# Side-chain substitutions in a minibinder for Vibrio DLR70_12980

The target is the UPF0231 protein DLR70_12980 from Vibrio.

Target sequence: MEFEFIKNTLLGEYAVRCNMEHQIVGRWLQEEIGQDLDKLNQVLVLIDKAEQSPAQEFLWTGREISLLVQGDEITVQDNALAYESEHELETDFALYDSESIAACGREDFVALLTQWQSFIQNQGRL

Starting binder: SEVLRLRAQIAETQGRVRGAQAEYAAILREEGSPQTPRAKQTKQKISYLKYRVFRLKERLREAQ

The two are predicted to dock like this:
Amino acid sequence: MEFEFIKNTLLGEYAVRCNMEHQIVGRWLQEEIGQDLDKLNQVLVLIDKAEQSPAQEFLWTGREISLLVQGDEITVQDNALAYESEHELETDFALYDSESIAACGREDFVALLTQWQSFIQNQGRL
Amino acid sequence: SEVLRLRAQIAETQGRVRGAQAEYAAILREEGSPQTPRAKQTKQKISYLKYRVFRLKERLREAQ
Repeated sequence: MEFEFIKNTLLGEYAVRCNMEHQIVGRWLQEEIGQDLDKLNQVLVLIDKAEQSPAQEFLWTGREISLLVQGDEITVQDNALAYESEHELETDFALYDSESIAACGREDFVALLTQWQSFIQNQGRL
Repeated sequence: SEVLRLRAQIAETQGRVRGAQAEYAAILREEGSPQTPRAKQTKQKISYLKYRVFRLKERLREAQ
């Protein structure tokens, strides 16, 4: 997973951009976490619990984008995707795009979160 | 083998889909609305599990 952090110094706003396969991951970090480091820590704690209990699924519910964590896999999903029952025809013909759902490994996701925390803390001095 | 492992994972995950769908139906009966937090969370879990089945089936096709 590749990512870039951007600070708009004029507006004091932060943005996250990820590679094409992980677009919703960047949107989740930017819009559901932002500069709220308490929420970021809640997610890190959830990921640690999932590692310790690999058979259990852990759900983190966002306003518009949620996570499901199991073992070493994090899935980021737009909440709207879960409520579109008309798309439940056949799994082999299901269309999934990276703007609505993506998965990544625990190490990549933790690296994203810890580097975001460092970026916010260092850039917040400016 | 990788094919046998993937088929087992697909079957297990499909079983989890059916379990979550049964749980969702029970929640709707208990709470009377799909708009409750429990109903919404269970619906999200179903969607996640279906996506996982889709990805496992893709891996199975590549392994054959």

All structures and changes in binding described here are computed, not measured.

## The two helices and the target's acidic residues

The first variant changes binder Arg16 to Lys in helix 1 and Ser47 to Asn in helix 2. Arg16 hydrogen-bonds to the backbone of target Ala55 and forms a salt bridge with Glu57, while Ser47 hydrogen-bonds to target Gln77 and touches Ala82. As a result of the pair, predicted affinity falls. No reliable bound structure emerges, so neither substitution can be singled out, and the starting binder remains the current lead.

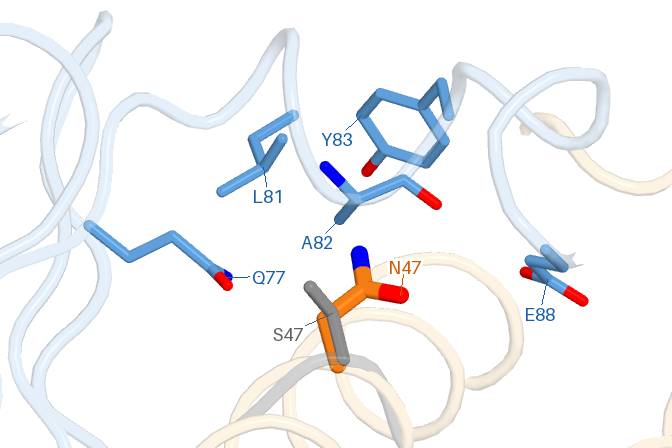
Ser47 to Asn, overlaid on the earlier pose near target Gln77 and Ala82, with the old side chain gray, the new one orange and target residues blue. Each close-up shows one of several predicted models, with close polar atoms joined by dashes; only those that persist from model to model count as bonds in the text.

Next come Lys43 to Arg and Tyr48 to Ala, both in helix 2. The lysine rests against target Ala82 and Tyr83, the tyrosine against target Leu68 and Thr75. Modelled affinity worsens. The binder's placement is uncertain; losing the aromatic ring is a plausible cause, though the arginine may contribute.

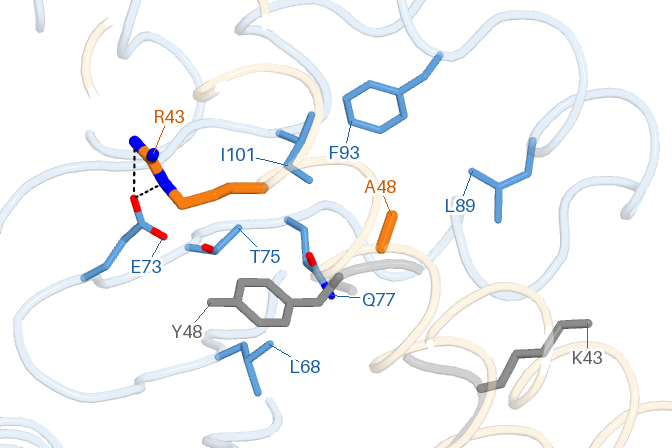
Tyr48 to Ala and Lys43 to Arg, with target residues including Leu68 and Thr75.

Binder Lys45, which pairs with target Glu57 and touches Leu68, becomes Arg. With this substitution, affinity is expected to increase, and the variant becomes the current lead. Arg45 keeps the salt bridge and gives up the leucine contact. Its broad guanidinium group may engage the carboxylate better than lysine's amine does.

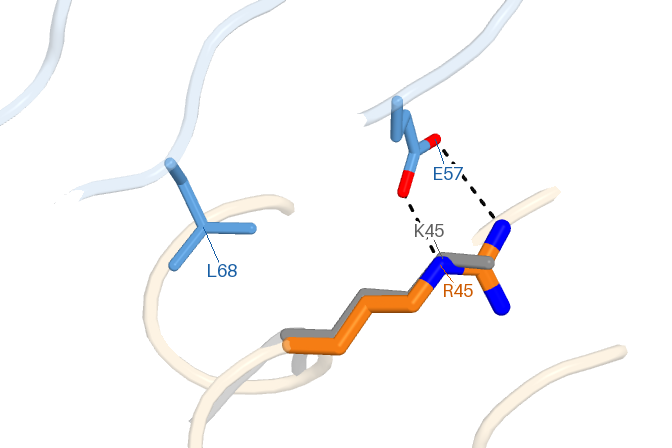
Lys45 to Arg beside target Glu57 and Leu68.

Farther along helix 2, Arg52 to Met is combined with Arg59 to Pro. In the current lead, Arg52 hydrogen-bonds to target Gln70 and Arg59 pairs with target Glu73. The computed verdict is an impaired binder. Neither replacement holds a lasting contact, and binder Arg16 loses its bond to target Ala55. Lost polar interactions and proline's tendency to disrupt helices could both matter.

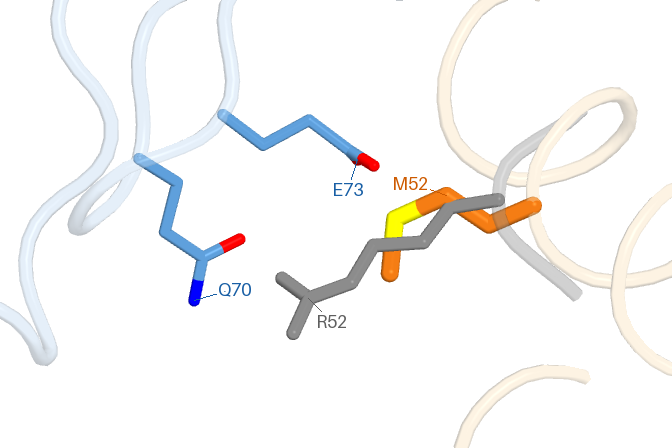
Arg52 to Met near target Gln70 and Glu73.

## The middle of helix 2 and the contact from helix 1

Tyr48 to Phe removes a hydroxyl from a binder ring that now touches target Glu57, Leu68 and Thr75. Predicted binding rises sharply, and Phe48 joins Arg45 in the current lead. The ring lies across the target's strands, against Leu59, Ser66, Leu67, Leu68, Thr75 and Gln77. Without a hydroxyl that needs water or a bonding partner, it can probably settle more fully onto this leucine-rich surface.

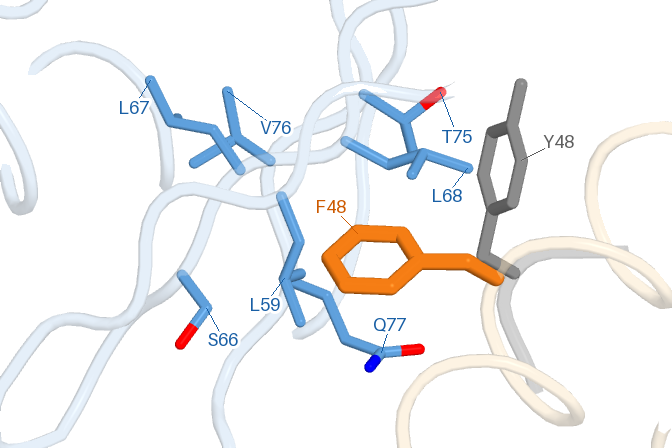
Tyr48 to Phe among target Leu59, Ser66, Leu68, Thr75 and Gln77.

Arg16 to His replaces the helix 1 side chain that holds target Ala55 and Glu57. The substitution is predicted to disfavor binding. Histidine only grazes Glu57, probably because it is shorter and mostly uncharged.

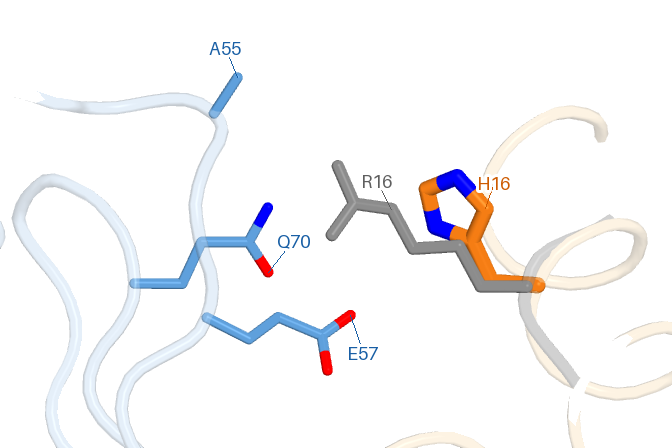
Arg16 to His near target Ala55, Glu57 and Gln70.

Binder Tyr51, which lies against target Thr75, Tyr96, Ile101 and Ala102, changes to Arg. As a result, a great deal of predicted affinity is lost. The arginine bonds to the backbone of target Leu81, pairs with Glu84 and touches Leu81, Leu89 and Ile101. Other hydrogen bonds appear, but binder Lys40, Phe54 and Arg55 lose their packing against target Tyr83, Tyr96 and Ala103, respectively. New polar contacts apparently cannot replace the fit of the ring.

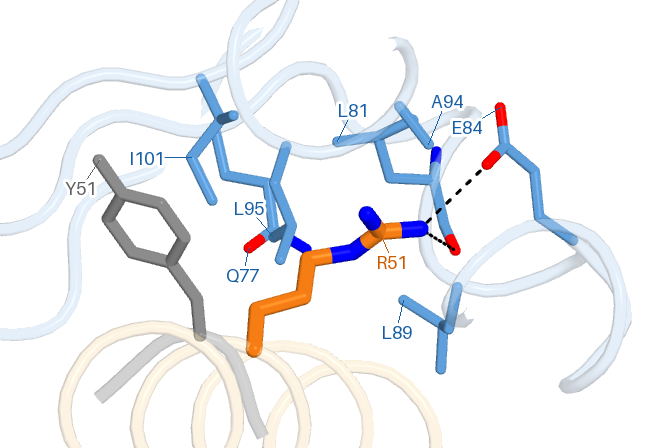
Tyr51 to Arg with target Leu81, Glu84, Leu89 and Ile101.

Ser47 to Leu replaces the small binder residue that bonds to target Gln77 and touches Ala82. Computed affinity worsens. Leucine contacts target Gln77, Leu81 and Ala82 but cannot make the hydrogen bond. Binder Lys43 and Phe54 also part from target Tyr83 and Tyr96, suggesting that the added bulk shifts the helix.

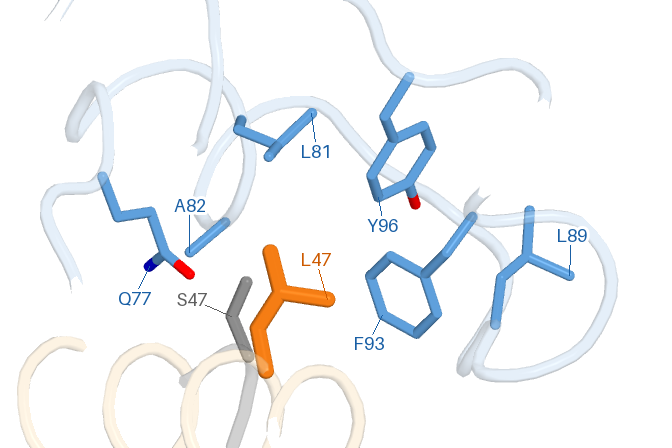
Ser47 to Leu beside target Gln77, Leu81 and Ala82.

Arg16 to Trp puts a large ring in place of the binder's link to target Ala55 and Glu57. In this case, affinity is expected to decrease steeply. Tryptophan merely brushes target Glu57 and Gln70, and binder Lys40 loses contact with target Tyr83. Size seems to be no substitute for charge.

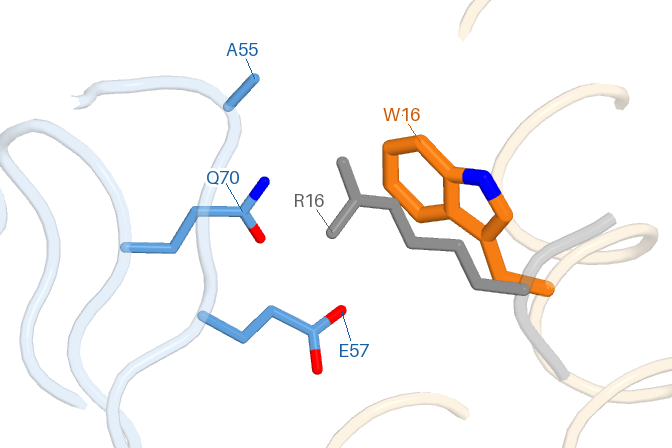
Arg16 to Trp near target Ala55, Glu57 and Gln70.

Tyr51 to Glu introduces an acid where the binder's ring meets target Thr75, Tyr96, Ile101 and Ala102. The predicted verdict is a severely impaired binder. The modelled complex is too uncertain to supply contacts, but as with arginine, a charged side chain probably suits this largely nonpolar patch poorly.

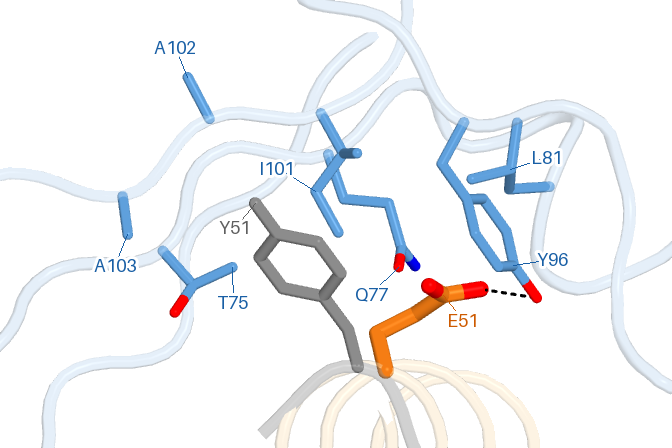
Tyr51 to Glu with target Thr75, Tyr96, Ile101 and Ala102.

Arg16 to Tyr again alters the binder's partner for target Ala55 and Glu57. Given this substitution, modelled binding drops heavily. Tyrosine finds no stable contact, binder Lys40 leaves target Tyr83, and binder Arg52 loses a salt bridge to target Glu73. A neutral ring apparently cannot stand in for arginine's charge and backbone bond.

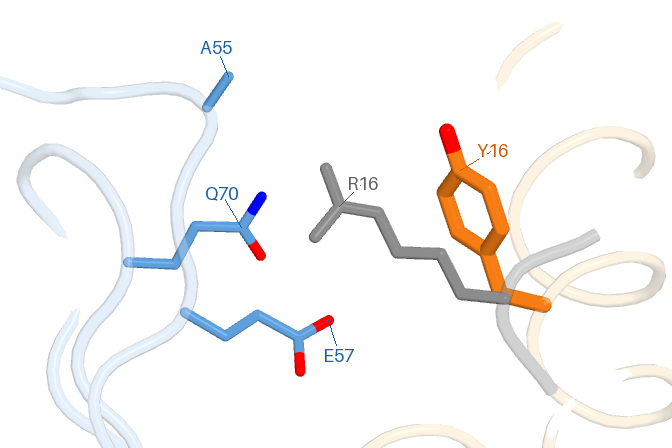
Arg16 to Tyr near target Ala55, Glu57 and Gln70.

Phe48 to Thr places a small, branched residue where the binder spans the target's strands around Leu59, Leu68 and Thr75. The change strongly disfavors predicted binding. Threonine reaches only Leu68 and Thr75, probably leaving the patch underfilled. Binder Gln44 also loses its bond to target Ser66, and binder Phe54 moves from target Tyr96 to Ala94.

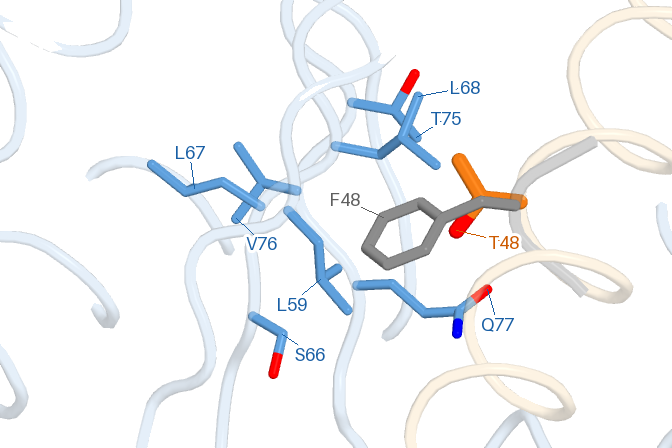
Phe48 to Thr among target Leu59, Ser66, Leu68 and Thr75.

## Where helix 2 meets the target's helix

The next variant pairs binder Gln44 to Ile with Lys57 to Glu. Gln44 hydrogen-bonds to target Ser66 and Asn79, while Lys57 has no persistent target contact. As a result of the pair, predicted affinity is gained, and both enter the current lead. Ile44 nestles against Asn79, Ala82 and Tyr83 on the target's helix, and the binder's new Glu57 also lacks a steady partner.

Nearby, binder Gln41 gains a hydrogen bond to target Thr61, Lys43 a salt bridge to target Glu86, and Phe48 a contact with target Val76, though Tyr51 leaves target Ala102. Nonpolar packing by isoleucine is a plausible explanation, but neither substitution is tested alone.

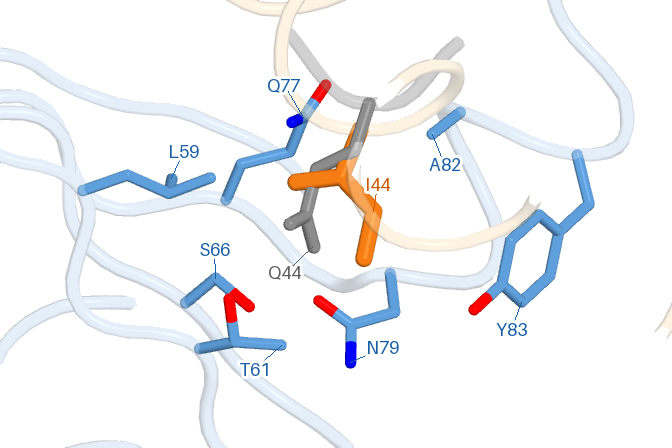
Gln44 to Ile with target Ser66, Asn79, Ala82 and Tyr83.

Binder Gln41 to Tyr comes with Ser47 to Ile. The glutamine touches target Leu59 and bonds to Thr61; the serine touches target Ala82 and bonds to Gln77. Modelled affinity worsens. Tyr41 rests on target Leu59 and Thr61, and Ile47 on target Gln77, Leu81, Ala82 and Leu89, but neither keeps its hydrogen bond. Binder Tyr51 and Phe54 also lose target Tyr96. These losses may outweigh the added packing.

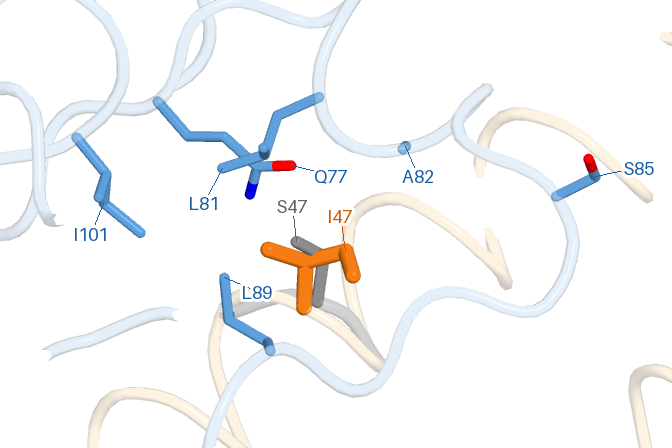
Ser47 to Ile beside target Gln77, Leu81, Ala82 and Leu89.

Arg16 to Lys and Ile44 to Phe alter both binder helices. Arg16 holds target Ala55 and Glu57, while Ile44 meets target Asn79, Ala82 and Tyr83. With both changes, affinity is expected to decrease. Lysine makes only glancing contact with target Glu57 and Gln70. Phe44 keeps isoleucine's partners and adds target Thr61, which loses its bond to binder Gln41. Losing Arg16 may explain the result, although crowding by the ring could contribute.

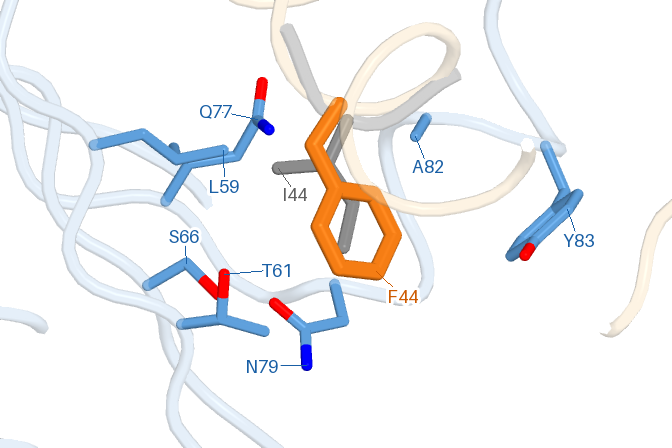
Ile44 to Phe with target Thr61, Asn79, Ala82 and Tyr83.

Binder Ser47 to Tyr is paired with Tyr51 to Ile. The serine contacts target Gln77 and Ala82, and Tyr51 covers target Thr75, Tyr96 and Ile101. Predicted binding drops sharply. Tyr47 leans on target Leu81, Ala82 and Leu89 without the Gln77 bond, while Ile51 touches target Leu89, Leu95 and Ile101. Extra bulk at one position and a missing ring at the other may both be costly.

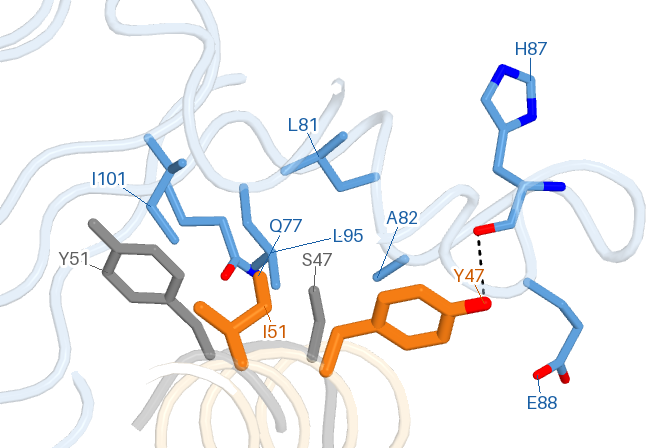
Ser47 to Tyr and Tyr51 to Ile with target Gln77, Leu81, Ala82, Leu95 and Ile101.

## The interface as a whole

The best design carries Gln44 to Ile, Lys45 to Arg, Tyr48 to Phe and Lys57 to Glu. It is predicted to bind far better than the starting binder, with a confidently modelled interface.

Final binder: SEVLRLRAQIAETQGRVRGAQAEYAAILREEGSPQTPRAKQTKIRISFLKYRVFRLEERLREAQ

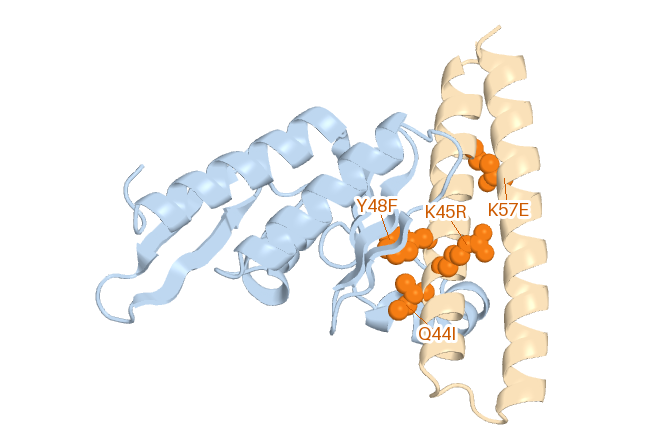
The final complex, with the target pale blue, the binder pale orange and side chains that differ from the start as orange spheres.

The predictions favor an aromatic center on binder helix 2: Phe48 across the target's leucine-rich strands, and Tyr51 against target Thr75, Tyr96 and Ile101. Beside them, binder position 47 does best as a small serine bonded to target Gln77. A nonpolar Ile44 appears to suit the target's helix, though its benefit is seen only alongside Lys57 to Glu.

Around this center, the models favor arginines facing acids. Binder Arg16 and Arg45 pair with target Glu57, and binder Arg52 and Arg55 with target Glu73. The predictions argue against replacing Arg16, shrinking Phe48 or restoring its hydroxyl, enlarging Ser47, or putting a charge at position 51. New contacts alone do not ensure better predicted binding, especially when they displace these interactions.